# Designing a minibinder for a transport-associated OB type 2 domain

The target is a transport-associated OB type 2 domain-containing protein from Actinomycetes.

Target sequence: MEILRVVDPAQGIVSFRCEIGTATGRWKGSTPANEGFYDVEFEIPEEVQEWEEPAPGVPAISEIGEDVRVTGEVLGVGEEDDHVVELRTGTDILLIEIPDAGRRARLKPHDVISFRSPEIWLYPYQL

Starting binder: RPADLDPEELAELVREFARRKGFRLDGKLPVRELKKQVRQVMAEFVQENPEYKEVFRGDRRQEVRFELVRHARRQAR

In silico complex, binder last:
């Protein structure tokens, strides 16, 4: 993925582009963010309460207001007290948390969902 | 030889490395903390086994990370 602009160096806020869209995220690297190309791991830090069917023509990662919108295919759904839902988003696998067991149980493998999060974190490959 | 391994085989090598180094991937932790442990173990694995550096780029790295997290959480059940 590419960092297009460092929006807020002090808080690590960057504008970025990846294969599946463009958004604003928080840089979690040990060194300050700079424009350039990076291999990163995405993370959605907030619990997901709601989702919807994806809109046609909307990139899998995009901005909506002050939030990031993420679209992914369900790979697996946690049972009972396991809040984790596994999503494929492009070439990345996101592990999001849906705490409401009733809502989580409505999801099935191969469902495609879209949700909003106030932020997305970018962990650069540090190897 | 590293390029011939699938993600599950690579994940097993990382788990064996973790055992030898005294790392414990704690599946009872919140998933964010477990992911942090996995990132650290994978980084140390590559540092000591540099022939795996290119194998752990892009998609294959993500699959190995996923397998390590999934396995640890299943073991904690």
């Amino acid at each position: 993925m590419e960092i297009l602009r460092v929006v807020d160096p002090a808080q690590g806020i960057v504008s970025f582009r990846c294969e599946i869209g463009t958004a604003t995220g928080r840089w979690k690297g040990s060194t300050p963010a700079n424009e350039g190309f990076y291999d990163v791991e995405f993370e959605i830090p907030e619990e997901v309460q709601e989702w919807e069917e994806p809109a046609p023509g909307v990139p899998a990662i995009s901005e909506i207001g002050e939030d990031v919108r993420v679209t992914g295919e369900v790979l697996g759904v946690g049972e009972e007290d396991d809040h984790v839902v596994e999503l494929r988003t492009g070439t990345d696998i996101l592990l999001i948390e849906i705490p409401d067991a009733g809502r989580r149980a409505r999801l099935k493998p191969h469902d495609v969902i879209s949700f909003r999060s106030p932020e997305i974190w970018l962990y650069p490959y540090q190897l | 030889r590293p390029a011939d391994l699938d993600p599950e085989e690579l994940a097993e090598l990382v788990r064996e490395f973790a055992r030898r180094k005294g790392f414990r991937l704690d599946g009872k932790l919140p998933v964010r903390e477990l992911k942090k442990q996995v990132r650290q173990v994978m980084a140390e694995f590559v540092q000591e086994n540099p022939e795996y550096k290119e194998v752990f780029r892009g998609d294959r790295r993500q699959e190995v990370r996923f397998e390590l997290v999934r396995h640890a959480r299943r073991q904690a059940r």

All structures and outcomes here are computed predictions, untested by experiment.

## The charged side chains of helices 2 and 4

The first candidate makes two changes in binder helix 4, E63H and R70L, and our model suggests that they hinder recognition of the target. E63 forms a salt bridge with target R88, and R70 forms one with target E86. Histidine holds no steady contact, and leucine only grazes E86. The lost charge pairs probably explain the decline, though their shares cannot be separated.

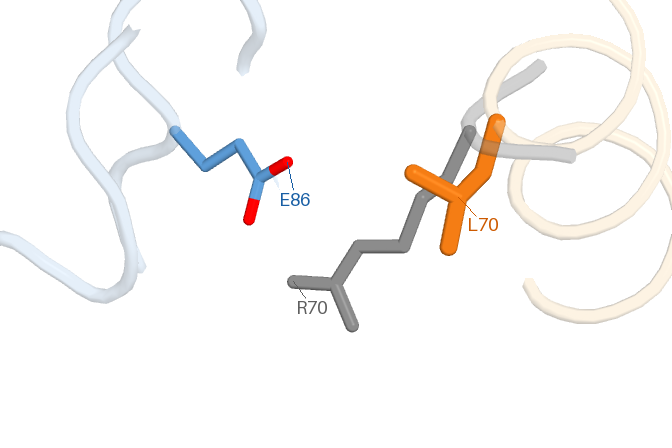
R70L beside target E86, with the old side chain in gray, the new one in orange and the target in blue. In every panel, a dashed line is a polar contact in that particular model; only those that persist from model to model count as bonds in the text.

Next come R61K and R73E, also in helix 4, and predicted binding falls far below that of the working design, still the starting sequence. R61 rests against target Y125, while R73 pairs with target D82 and lies on V84. The model cannot place this candidate reliably, so its contacts are unknown. Lysine keeps its position's charge, whereas glutamate would face a like charge in D82.

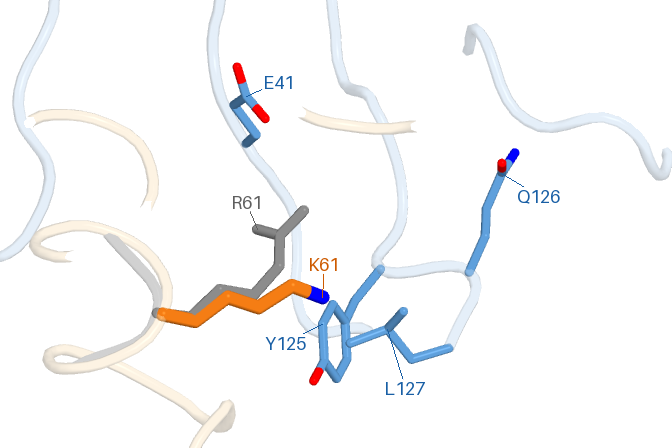
R61K overlaid on the working design's pose, near target E41, Y125, Q126 and L127.

The predicted affinity conferred by R39H and R73W trails that of the working design by a wide margin. R39, in helix 2, bridges to target E41 and E43 and leans on Y123. Neither histidine nor tryptophan offers arginine's dependable positive charge, which may be why no trustworthy complex emerges.

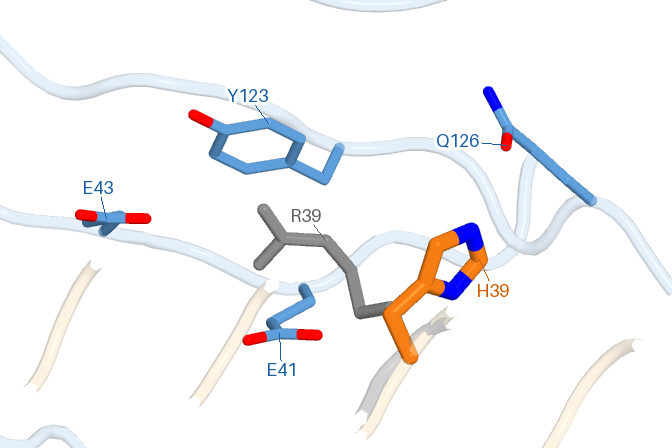
R39H overlaid on the working design's pose, near target E41, E43 and Y123.

With E63F and R73E in place, the binder is expected to hold the target far more loosely. These changes remove the partners of target R88 and D82, and again the docking is uncertain. Position 73 is common to these three large declines, although each involves a second change.

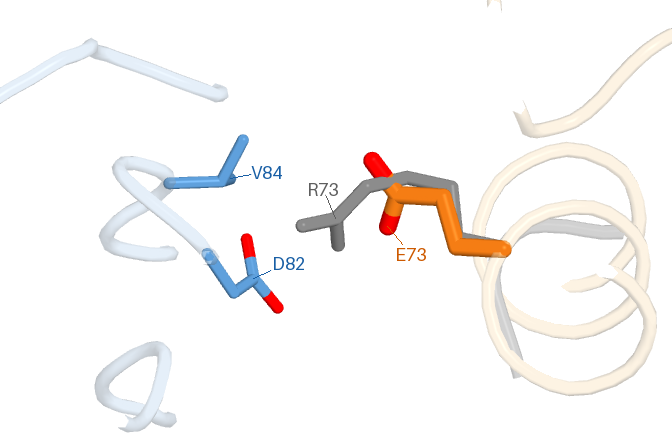
R73E overlaid on the working design's pose, near target D82 and V84.

What is modeled next is R61N with R77Y, and the pair appears to leave binding about the same. Asparagine still touches target Y125. At the binder's last position, tyrosine trades a salt bridge with target D82 for packing against D81 and D82. Neither arginine seems essential, but with no gain, the working design stays.

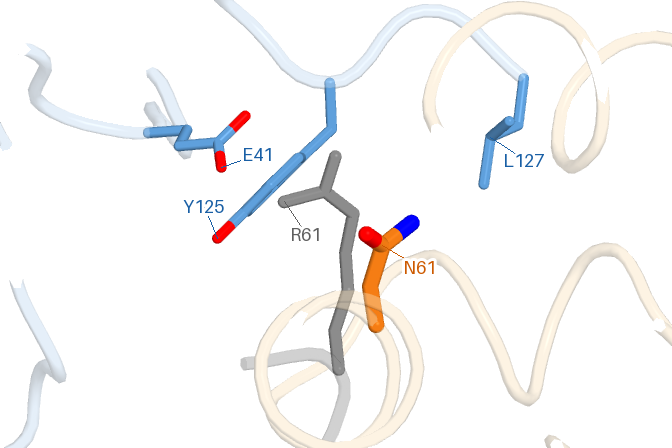
R61N near target E41, Y125 and L127.

## The N-terminal loop and the region around helix 2

Our model suggests that A3E has little effect on recognition. Position 3 lies in the binder's N-terminal loop, where neither side chain makes lasting contact with the target, so the new charge has no evident partner. The change is not kept.

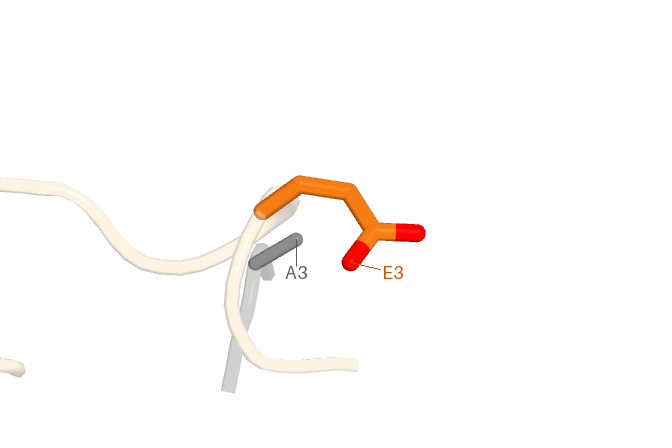
A3E, with no target residue close enough to draw.

With M42K in helix 2, predicted binding is down against the working design. Methionine has no steady target contact, while lysine gains a hydrogen bond to target Y125. Elsewhere, binder D59 leaves target T91, and binder K35 gains a hydrogen bond to the backbone of target L95. These contacts do not clearly explain the loss, and an added hydrogen bond is no guarantee of improvement.

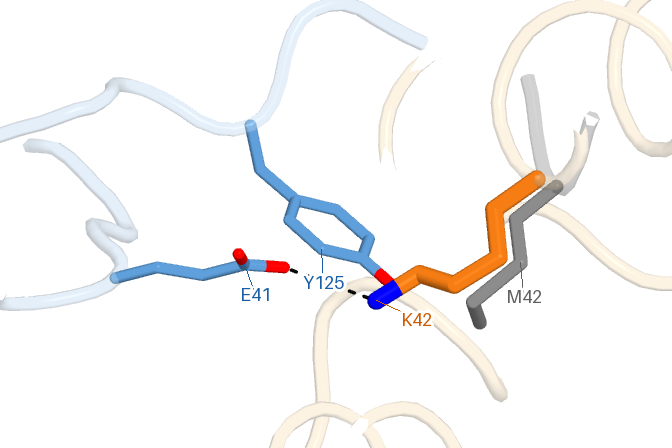
M42K near target E41 and Y125.

The computed affinity of R39K with K53L trails that of the working design. Lysine keeps the charge at 39, yet loses the salt bridges to target E41 and E43 and only brushes E41 and Y123. Position 53, in helix 3, meets target L127 faintly before and after. Arginine's longer reach and broad charged tip probably matter at 39, though the change is not tested alone.

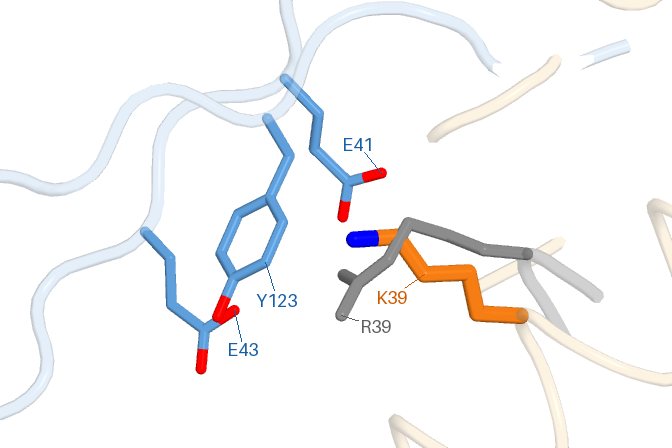
R39K near target E41, E43 and Y123.

With M42V and E63D in place, the binder is predicted to bind about as before, and neither change is retained. Valine skims target L127, and aspartate preserves the salt bridge to target R88. Unlike histidine or phenylalanine, aspartate keeps the negative charge at 63, which suggests that charge matters more there than length.

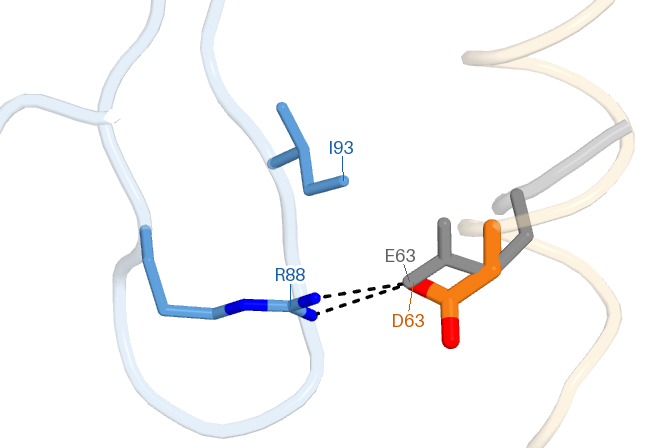
E63D near target R88 and I93.

## The target's C-terminal tail and the neighboring acidic sites

What is modeled here is A43L with R61W, and the pair appears to enhance binding greatly. In helix 2, leucine extends alanine's faint contact with target L127 to Y125 and Q126. In helix 4, tryptophan keeps the contact with target Y125, adds L127 and donates a hydrogen bond to E41.

A broad ring with a polar NH plausibly suits this spot, where aromatic and aliphatic side chains sit beside an acid. The gain belongs to the pair, and comes even though binder R39 loses its bridge to target E43. Both changes enter the working design.

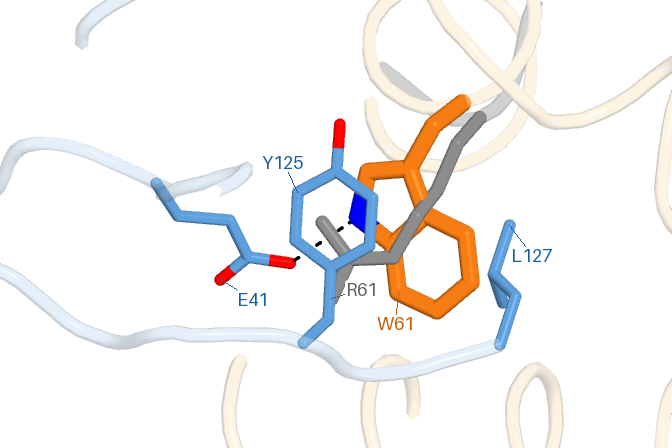
R61W near target E41, Y125 and L127.

Our model suggests that R57Q hinders recognition relative to this new working design. R57, in the loop before helix 4, now lies against target L127, which glutamine scarcely reaches. Binder R32 also loses its packing against target P45. Arginine's long carbon stem may be useful here as a packing surface.

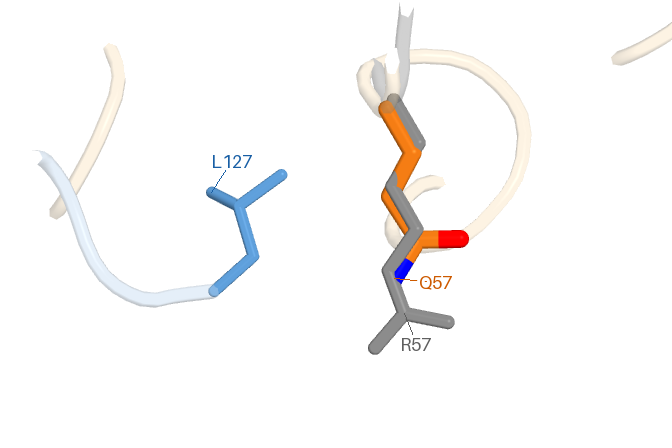
R57Q beside target L127.

With R32Y in helix 2, predicted binding drops sharply. R32 forms a salt bridge with target E43, hydrogen-bonds to the backbone of P45, and nestles against P45 and W121. Tyrosine retains only a glancing contact with E43. This single change suggests that the site needs arginine's combination of charge, reach and hydrogen bonding.

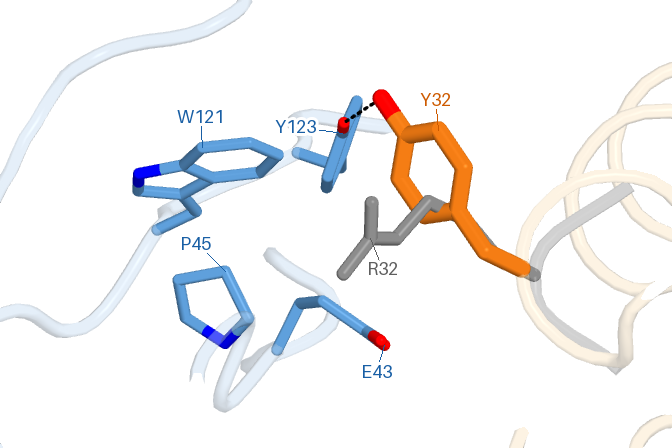
R32Y near target E43, P45, W121 and Y123.

The predicted affinity conferred by R73V falls far short of the working design's. Valine still touches target D82, but loses both the salt bridge and the contact with V84. Position 73 is now changed alone, and the result supports the earlier suspicion: it seems to need a long, positive side chain that can lie across V84 and pair with D82.

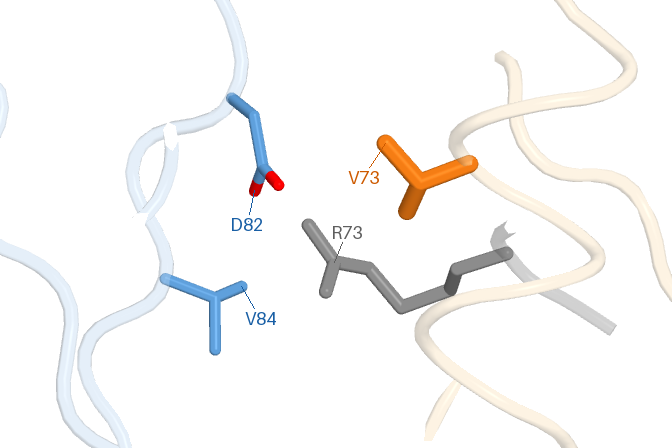
R73V near target D82 and V84.

With V46M and W61K in place, the binder is expected to bind more loosely. Methionine, in helix 2, adds target Y125 to valine's contact with L127. Lysine keeps Y125 and gains a salt bridge to target D39, but gives up tryptophan's contact with L127 and hydrogen bond to E41. The new charge pair probably cannot replace the ring, although methionine may share responsibility.

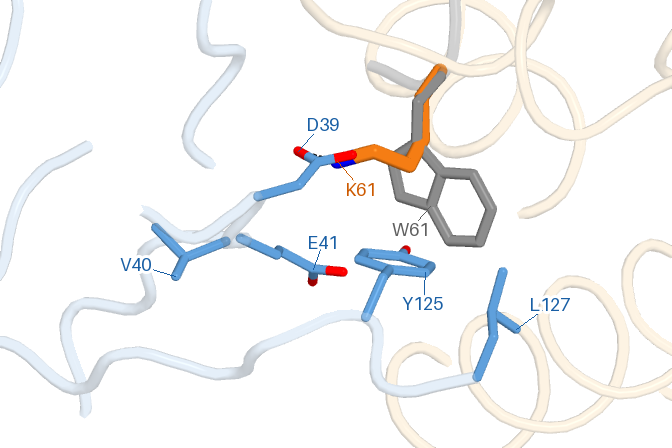
W61K near target D39, E41, Y125 and L127.

## The target surface around V84, E86 and I93

What is modeled now is F66Y with R70E, both in helix 4, and the pair appears to impair binding. F66 lies against target E86, I93 and L95; tyrosine adds a hydrogen bond to E86 but loses L95. At 70, glutamate replaces the salt bridge to target E86 with a close like charge. That repulsion may outweigh the new hydrogen bond.

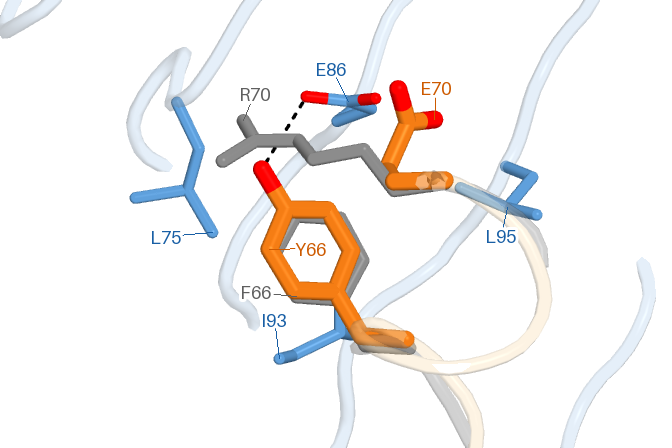
F66Y and R70E near target E86, I93 and L95.

Our model suggests that R70Y with R73E severely hinders recognition. Tyrosine makes no lasting target contact, leaving target E86 without its partner at 70. Glutamate still lies on target V84 but brings negative charge close to D82. Retaining that packing seems insufficient once both salt bridges are gone.

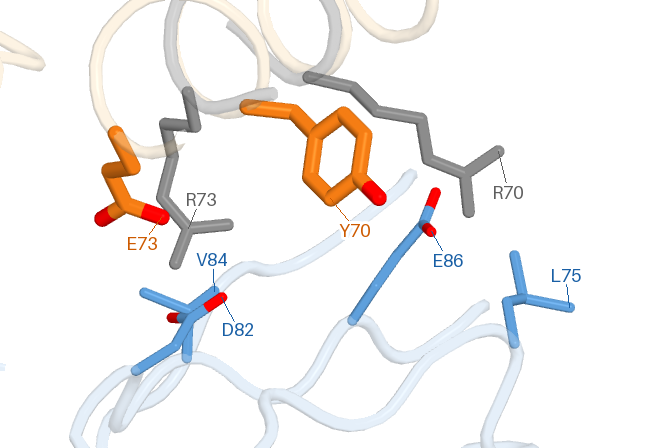
R70Y and R73E near target D82, V84 and E86.

With W61T and R73Y, predicted binding is far below the working design's. The changes remove both the ring against target Y125 and L127 and the positive charge beside D82. No dependable placement is found, so the new contacts cannot be read, but the result fits every other replacement of R73.

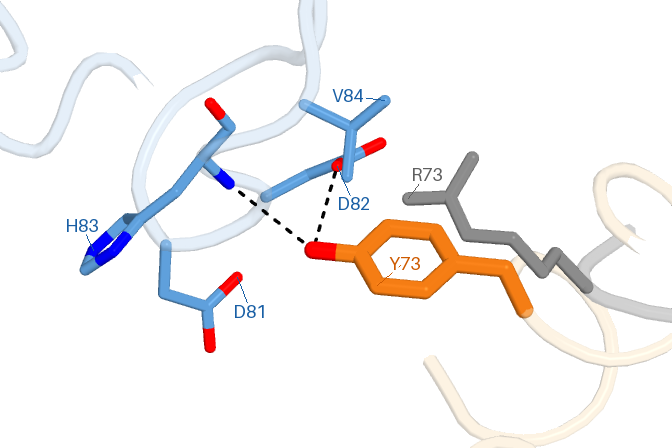
R73Y overlaid on the working design's pose, near target D81, D82, H83 and V84.

The predicted affinity conferred by V31L exceeds that of the working design. At this helix 2 position, valine and leucine both touch target V84, L95 and E97. With the same partners, the contacts alone do not explain the gain, though the larger leucine may fill this partly hydrophobic patch more snugly. V31L joins the working design.

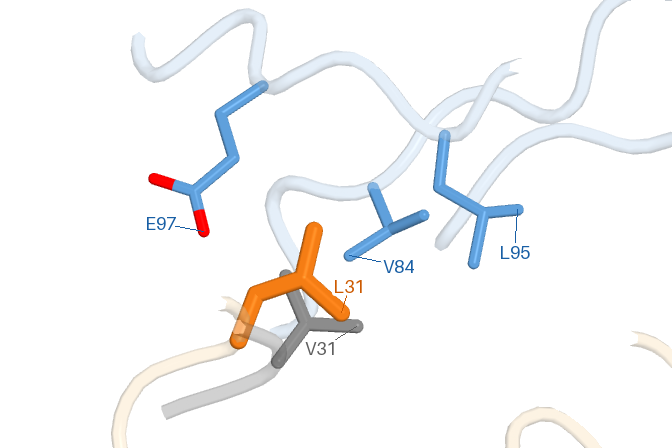
V31L near target V84, L95 and E97.

With Q62F and F66A in place in helix 4, the binder is predicted to bind more tightly still. Q62 hydrogen-bonds to the backbone of target V40 and touches D92. Phenylalanine gives up that bond but spreads across target E41, T91, D92, I93 and Y125. Alanine at 66 only skims target E86, I93 and L95, while binder E63 gains contact with I93.

In effect, an aromatic ring moves one turn along the helix, where it seems to find a broader surface. Neither change is tested alone, and both are carried forward.

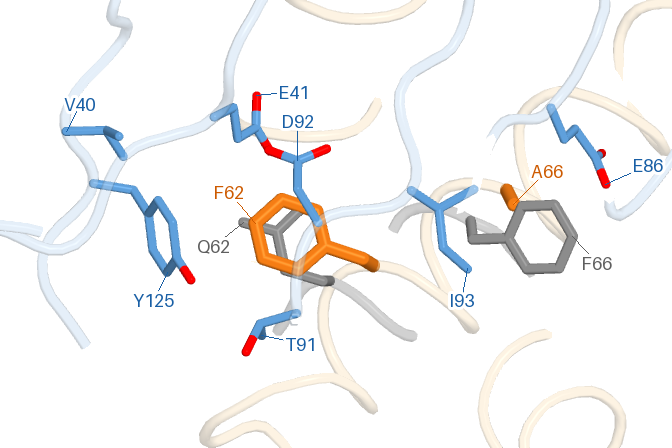
Q62F and F66A near target E41, E86, T91, D92, I93 and Y125.

## What this target wants from a binder

The best design overall carries V31L, A43L, R61W, Q62F and F66A. It is predicted to bind far better than the start, with a confidently modeled interface.

Final binder: RPADLDPEELAELVREFARRKGFRLDGKLPLRELKKQVRQVMLEFVQENPEYKEVFRGDRWFEVRAELVRHARRQAR

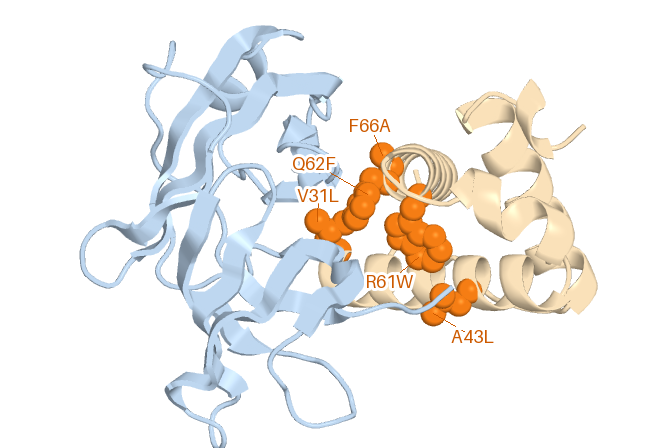
The final complex, with the target in pale blue, the binder in pale orange and the side chains that differ from the start as orange spheres.

The predictions favor long, positive side chains on helices 2 and 4, facing the target's acids. The clearest cases are binder R32, at target E43 and P45, and binder R73, at target D82 and V84. Paired changes also support arginine at 39 for target E41, arginine at 70 for target E86, and an acid at 63 for target R88. Binder K35 and R65 form further salt bridges but are never varied.

Among these charges, the predictions favor well-placed hydrophobic bulk. Binder L31 sits on target V84 and L95, while L43 and W61, introduced together, meet the target's tail at Y125 and L127. F62, paired with a small residue at 66, covers the surface from target I93 to Y125. Arginine is also preferred to glutamine at binder position 57.

The predictions argue against replacing binder R32 or R73, putting acids opposite target D82 or E86, introducing lysine at binder position 42, and trading broad packing at 61 for a salt bridge.